# Nanobody mutations against Arabidopsis cysteine-rich repeat secretory protein 1

The target was a Gnk2-homologous domain of cysteine-rich repeat secretory protein 1 from Arabidopsis thaliana. The site comprised an N-terminal strand, the end of a helix and nearby loops.

Target sequence: TYLLSYCYTSGNYTPNSSYKSNLDTLISVLDSQSSNKGFYSYASGSSPTTTVYGSYLCRGDISSSTCETCISRASKNVFIWCPVQKEAIIWYEECFLRYSSRKI

Starting nanobody (VHH) sequence: EVQLLESGGGEVQPGGSLRLSCAASGFTISDYAMSWYRQAPGKQREWVSVINWTGGTHYAESVKGRFTISRDNAKNTLYLQMSSLRAEDTAVYYCAKAPPGVVSERPEYYDYWGQGTLVTVKP

In silico complex, binder last:
């Protein structure tokens, strides 16, 4: 069940930028791990100004399939709710997913 | 001081249209996510629609294609254009403001609410 998104106002990325490309890679990596792990973090990119950091956490009392479903929804919906922000968090009752331009 | 004042409610026949307004003061509506909610007698408050600070909009499935949320930044006013109204749309309609950076369909994440305006769709 979706709870909320928090879209940071500290900065936006350009849709066709290296930051966006790294963000897409990050989200894909997080989504791919959700079938095996209840928590995962990753950093995408090689430049200080374009690197994106992210993580997800599923509740410890849910099944791996529920976690996978939650993170899959989060991965898609974070861009629907926060379309251009360099930093965002999306929360569900079952999991959350966040990304940032700063180490987390 | 943040204030929200809804207007534009009234009686309408099934299939009719109404436009609701929510005049905001004490803040700039384009800086926040703004939502419409409704509450029918004996029911819980139900999310209807949201417009965020970038202008992106989302709708509850029950109103998709019939209702349009919009805002006029010069007038600092939020709107809900309702068309193809049905008896089940009868409710008190409220506008609500979210805190900075927050967008949600859940009423507990909204920090300010209007007093509401009644829409009655005759059976």
């Amino acid at each position: 069940t979706y709870l909320l998104s928090y879209c940071y106002t500290s900065g936006n990325y350009t849709p066709n930028s290296s930051y966006k490309s790294n963000l897409d890679t990050l989200i894909s990596v997080l989504d791919s791990q959700s079938s095996n792990k209840g928590f995962y973090s990753y950093a995408s990119g090689s430049s200080p100004t374009t690197t994106v950091y992210g993580s997800y956490l599923c509740r410890g009392d849910i099944s791996s399939s529920t976690c996978e479903t939650c993170i899959s929804r989060a991965s898609k919906n974070v861009f629907i709710w926060c379309p251009v922000q360099k930093e965002a968090i999306i929360w569900y009752e079952e999991c959350f997913l966040r990304y940032s331009s700063r180490k987390i | 001081e943040v204030q929200l004042l809804e207007s534009g409610g009234g009686e309408v026949q099934p299939g009719g249209s109404l436009r609701l307004s929510c005049a905001a003061s004490g803040f700039t509506i384009s800086d926040y996510a703004m939502s419409w909610y409704r509450q029918a007698p004996g029911k819980q408050r139900e999310w209807v629609s949201v417009i965020n600070w970038t202008g992106g909009t989302h709708y509850a499935e029950s109103v998709k294609g019939r209702f349009t949320i919009s805002r006029d930044n010069a007038k600092n006013t939020l709107y809900l254009q309702m068309s193809s109204l049905r008896a089940e749309d009868t409710a008190v309609y409220y506008c609500a403001k979210a805190p900075p950076g927050v967008v949600s369909e859940r009423p507990e994440y909204y920090d300010y609410w209007g007093q509401g305006t009644l829409v009655t769709v005759k059976p």

All structures and outcomes here were computed, and binding was never measured. Numbering is sequential along each chain, and residues belong to the binder unless marked as the target's.

In the starting model, CDR3 ran along the strand, with Gly101 and Val103 making backbone hydrogen bonds to target Cys7 and Ser5. CDR2 lay against target Trp81 and Cys7. Each mutant was made from and compared with the best design so far, called the reference, and mutations were carried forward only where stated.

1. Pro100→Arg + Glu105→Tyr + Tyr109→Phe changed CDR3, where Pro100 grazed target Tyr6, Glu105 rested on target Tyr2, and Tyr109 covered target Leu3 and Leu4. The model suggested that recognition was essentially unaffected. Arg100 reached target Thr9, Tyr105 added target Trp81, Phe109 kept both leucines, and His58 gained a hydrogen bond to target Ile80, all without net benefit.

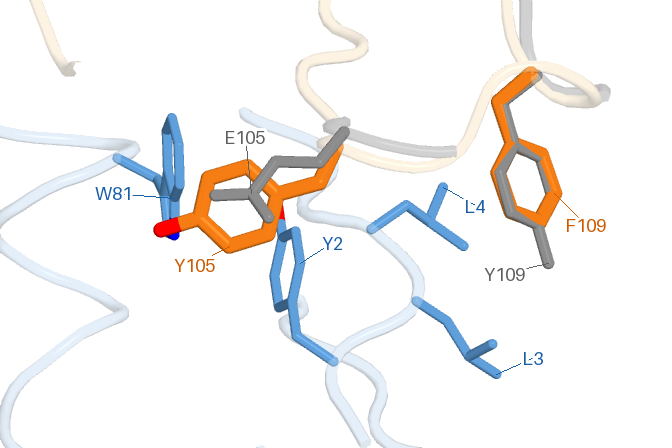
Glu105→Tyr + Tyr109→Phe, with old side chains gray, new ones orange, and target Tyr2, Leu3, Leu4 and Trp81 blue. Dashes in these pictures mark polar contacts in a single prediction; a bond that most other predictions lack is treated as absent in the text.

2. Thr54→Ala + His58→Ala + Tyr109→Phe altered two CDR2 residues, which brushed target Pro83 and lay on target Trp81 respectively, and the tyrosine over target Leu3 and Leu4. Interaction was predicted to be favoured, and this became the reference. Ala54 settled against target Pro83, Ala58 still met target Trp81, and Phe109 kept only target Leu4. Smaller side chains may have let CDR2 sit closer, though no mutation was isolated.

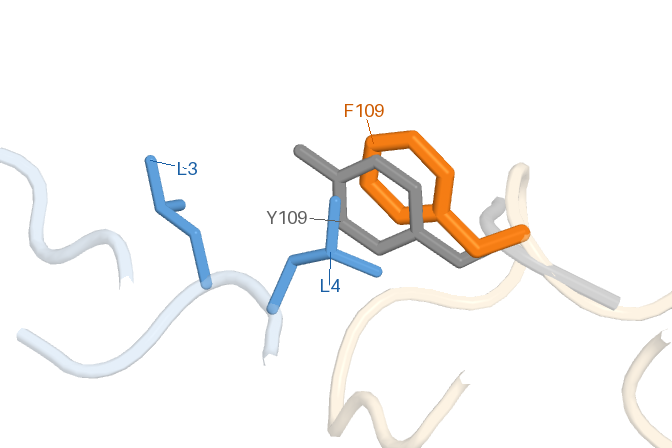
Tyr109→Phe beside target Leu3 and Leu4.

3. Ile29→Val shortened a CDR1 residue that had no lasting contact with the target. Predicted binding was comparable. Valine also stayed clear, and a new backbone hydrogen bond between Glu105 and target Leu3 brought no evident advantage.

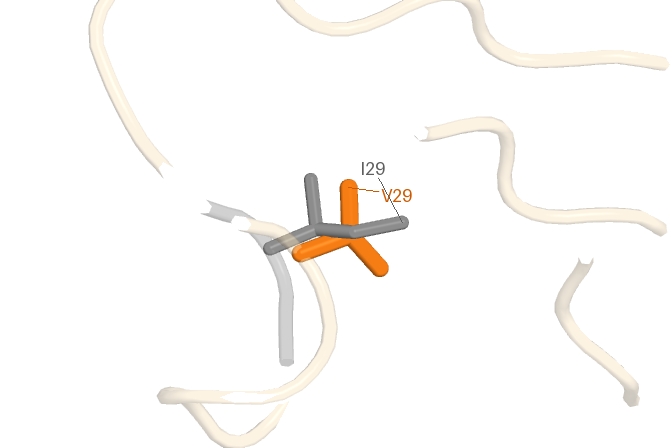
Ile29→Val, with no target residue near enough to draw.

4. Glu105→Asp removed one methylene from the side chain lying on target Tyr2. In the model, this was a large loss for binding. The nanobody could no longer be placed reliably. Since the charge was preserved, reach or local backbone preference probably mattered.

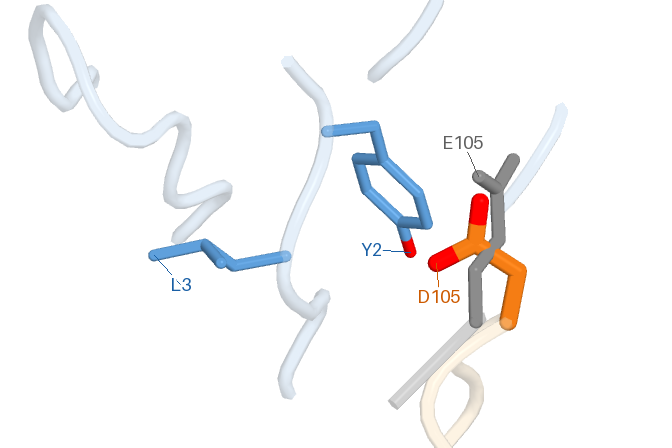
Glu105→Asp near target Tyr2 and Leu3.

5. Glu105→Arg reversed the charge at the same contact with target Tyr2. The mutant was expected to bind less strongly. Arginine kept that contact, perhaps through its long aliphatic stem, but Ala54 parted from target Pro83 and Arg106 from target Leu3. Adjacent arginines may have unsettled the loop.

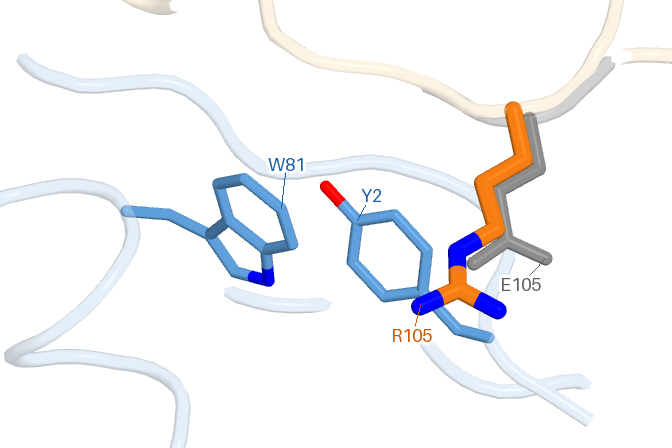
Glu105→Arg with target Tyr2 and Trp81.

6. Glu105→Trp replaced the glutamate on target Tyr2 with a large aromatic. Its computed effect was to weaken binding greatly. No dependable complex emerged. Tyrosine had been tolerated here in mutant 1, so the broader indole may have exceeded the available room.

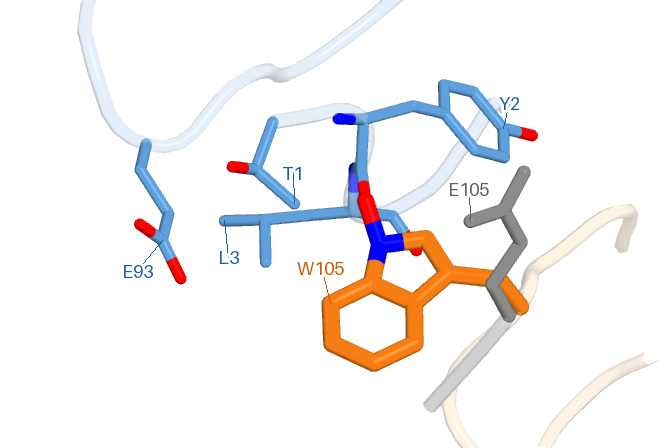
Glu105→Trp among target Thr1, Tyr2, Leu3 and Glu93.

7. Gly56→Trp + Gly101→Tyr + Val102→Tyr introduced three rings. Gly56 in CDR2 had skimmed target Trp81, Gly101 had paired with target Cys7, and Val102 had lain on target Leu4 and Tyr6. The model suggested that recognition was severely hindered. The binding geometry became uncertain, plausibly through crowding, but no single mutation could be blamed.

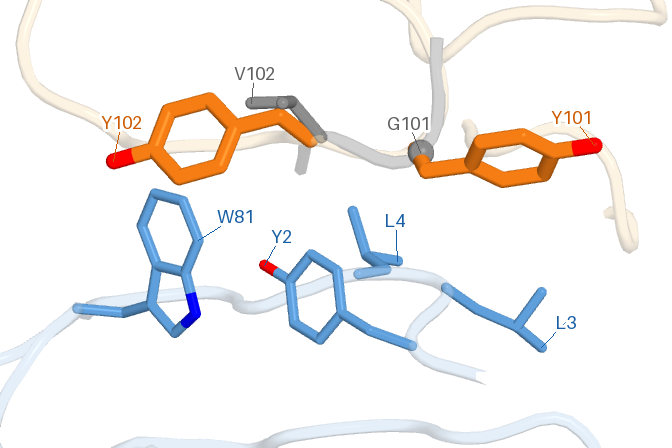
Gly101→Tyr + Val102→Tyr with target Tyr2, Leu3, Leu4 and Trp81, the old binder overlaid on the new pose.

8. Ser104→Val + Arg106→Met replaced two polar CDR3 residues. Ser104 had hydrogen-bonded to the backbone of target Leu3 and touched target Leu4, while Arg106 had lain on target Leu3 and formed a salt bridge with target Glu93. Interaction was predicted to be strongly disfavoured. No convincing arrangement was found, probably because the hydrophobic replacements could supply neither polar link.

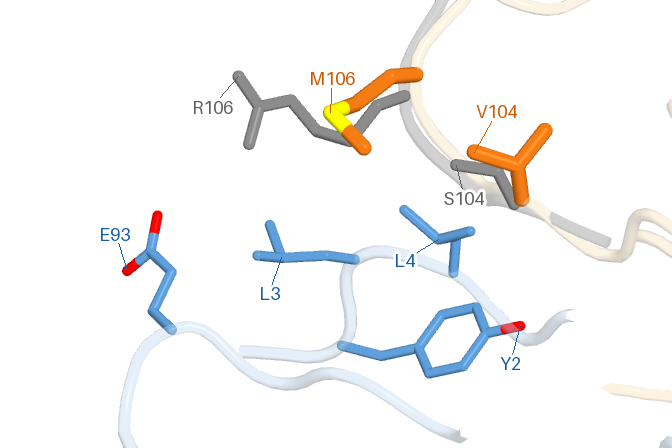
Ser104→Val + Arg106→Met near target Tyr2, Leu3, Leu4 and Glu93.

9. Gly101→Glu added a side chain where the backbone paired with target Cys7. Modelled binding was poorer. Glu101 kept the pairing, hydrogen-bonded to target Tyr6 and Thr9, and touched target Tyr8, while Ala54 lost target Pro83. The richer CDR3 contacts did not explain the result; glycine's small size or backbone freedom may have been worth more.

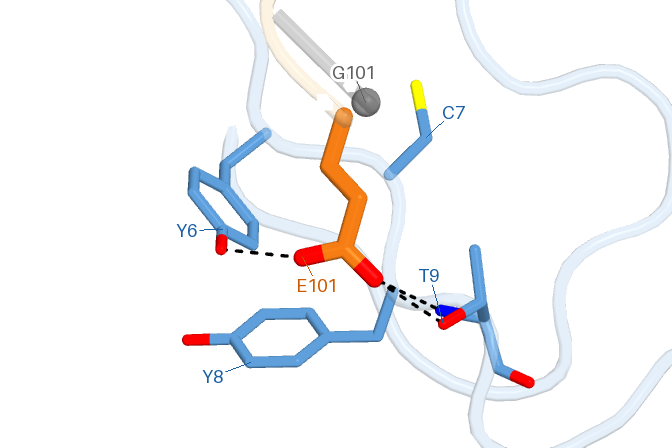
Gly101→Glu alongside target Tyr6, Cys7, Tyr8 and Thr9.

10. Gly101→Phe + Arg106→Asn + Phe109→Val changed the backbone partner of target Cys7, the salt bridge to target Glu93 and the ring on target Leu4. The prediction was a heavy loss for binding. There was no trustworthy placement to inspect, but added bulk at 101, lost charge at 106 and reduced coverage at 109 could each have contributed.

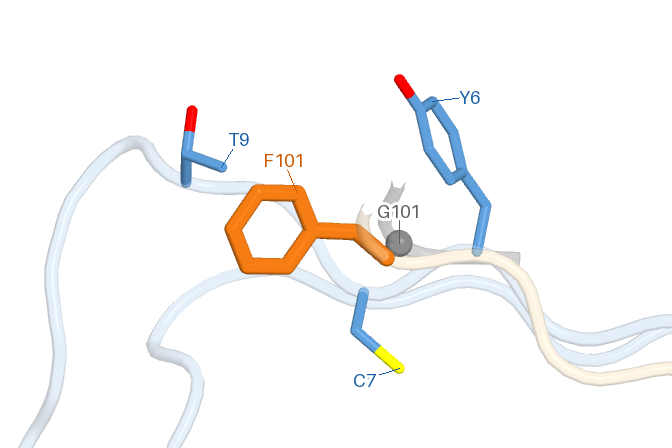
Gly101→Phe beside target Tyr6, Cys7 and Thr9.

11. Ser104→Asn + Arg106→Leu replaced the residues linked to the backbone of target Leu3 and the carboxylate of target Glu93. This nanobody was expected to bind far less strongly. Its position on the target was unresolved. Keeping 104 polar was apparently not enough, suggesting a need for serine's short hydroxyl, arginine's charge, or both.

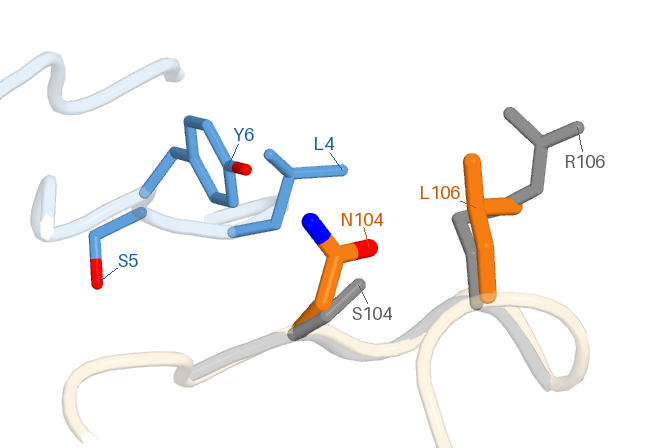
Ser104→Asn + Arg106→Leu with target Leu4, Ser5 and Tyr6, the old binder overlaid on the new pose.

12. Pro100→Glu + Glu105→Tyr + Glu108→Arg altered a light contact with target Tyr6, the contact with target Tyr2, and a CDR3 residue with no steady partner. Together they left predicted binding about as it was. Glu100 hydrogen-bonded to target Thr9, Tyr105 spanned target Tyr2 and Trp81, and Arg108 remained unengaged. Arg106 slipped off target Leu3, possibly offsetting the additions.

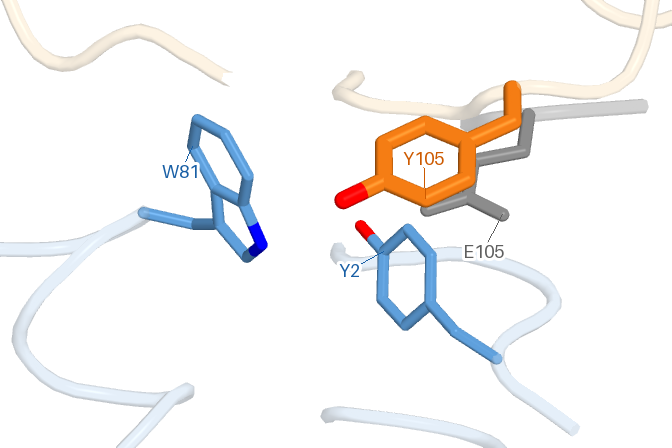
Glu105→Tyr with target Tyr2 and Trp81.

13. Gly56→Asn put an amide on the CDR2 residue that skimmed target Trp81. The model suggested enhanced recognition, and the mutant became the reference. Asn56 rested on target Ile80 and hydrogen-bonded to its backbone, although Ala54 lost target Pro83. Carbonyls at a helix end often lack partners, which may explain why an amide suited this spot.

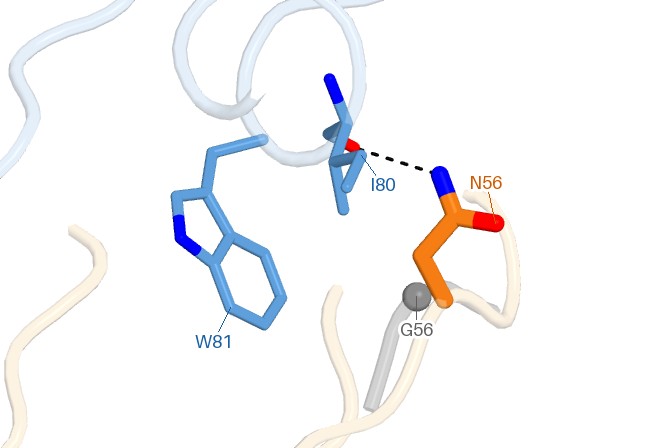
Gly56→Asn beside target Ile80 and Trp81.

14. Ala58→Phe + Gly101→Val enlarged the residues that met target Trp81 and Cys7. In the prediction, interaction was sharply disfavoured. No reliable complex formed. Branched valine may have distorted the strand pairing, or phenylalanine may have crowded target Trp81.

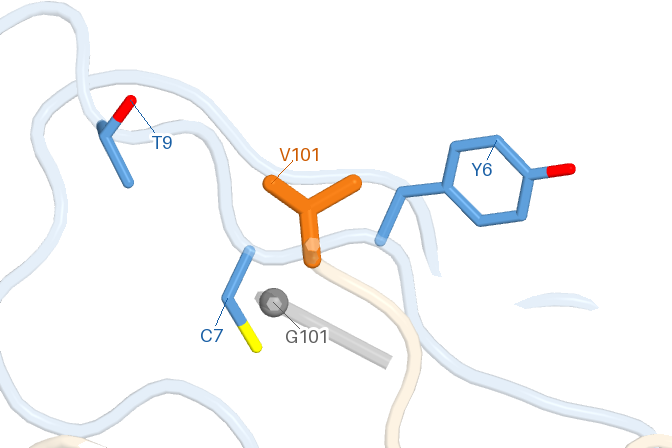
Gly101→Val near target Tyr6, Cys7 and Thr9.

15. Ala58→Gly + Pro100→Arg removed the methyl against target Trp81 and replaced the proline grazing target Tyr6. Binding was predicted to be slightly better, making this the reference. Gly58 only brushed target Trp81, while Arg100 lay against target Thr9. Longer reach at 100 or added flexibility may have helped, though Arg100 had also appeared in the neutral mutant 1.

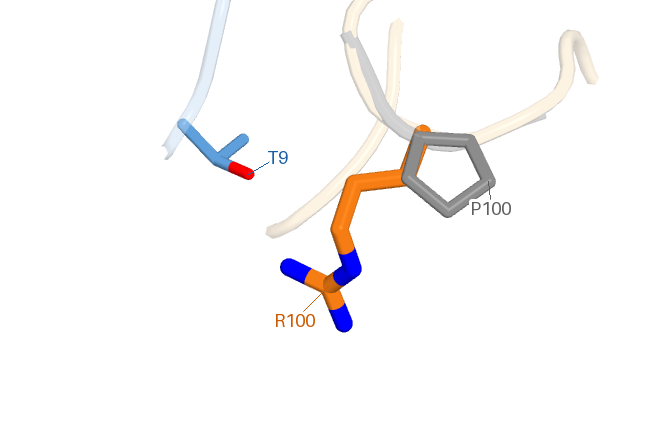
Pro100→Arg beside target Thr9.

16. Arg106→Phe + Phe109→Val replaced the arginine on target Leu3 and Glu93 and the ring on target Leu4. This was a major loss for computed binding. Phe106 still touched target Leu3 but could form no salt bridge, Val109 scarcely reached target Leu4, and Arg100 left target Thr9. Both lost charge pairing and thinner hydrophobic cover were plausible causes.

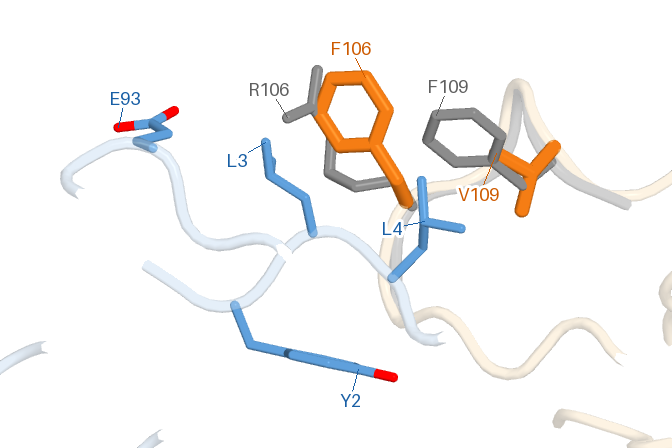
Arg106→Phe + Phe109→Val with target Tyr2, Leu3, Leu4 and Glu93.

17. Asn56→Val + Val102→Tyr changed the amide bonded to target Ile80 and the valine over target Leu4 and Tyr6. The pair greatly weakened predicted binding. Val56 traded target Ile80 for target Trp81, against which Asn52 no longer packed, while Tyr102 kept valine's partners. Disruption of CDR2 seemed a likely cause, although strain from Tyr102 could not be excluded.

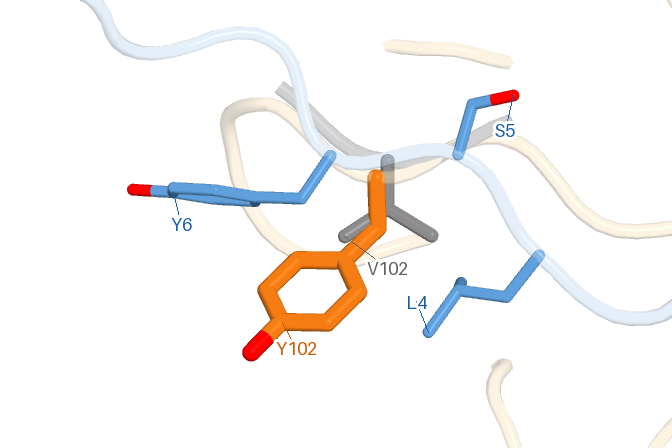
Val102→Tyr alongside target Leu4, Ser5 and Tyr6.

The best design was mutant 15, carrying Thr54→Ala + Gly56→Asn + His58→Gly + Pro100→Arg + Tyr109→Phe. It was predicted to bind far better than the start, with a confidently modelled interface.

Final sequence: EVQLLESGGGEVQPGGSLRLSCAASGFTISDYAMSWYRQAPGKQREWVSVINWAGNTGYAESVKGRFTISRDNAKNTLYLQMSSLRAEDTAVYYCAKAPRGVVSERPEFYDYWGQGTLVTVKP

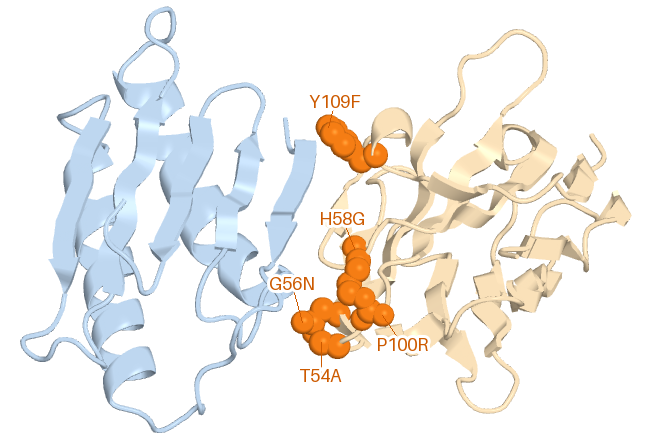
The final complex, with the target pale blue, the binder pale orange and side chains that differ from the start as orange spheres.

Along the target strand, the predictions favoured backbone pairing through Gly101 and Val103, with hydrophobic Val102 and Phe109 covering target Leu4. They also favoured a small hydrogen-bond donor at 104 and an arginine at 106 facing target Glu93, although neither was changed alone. Position 105, on target Tyr2, suited glutamate and accepted tyrosine in combinations, while position 100 tolerated either charge.

At the helix end, they favoured Val50, Asn52 and Val103 around target Trp81, and an amide at 56 bonding to the backbone of target Ile80, the only gain traced to one mutation. Small residues at 54 and 58 accompanied the other gains. The predictions argued against replacing Gly101, putting aspartate, arginine or tryptophan at 105, or giving up the polar links at 56, 104 and 106. Extra contacts alone were a poor guide to predicted binding.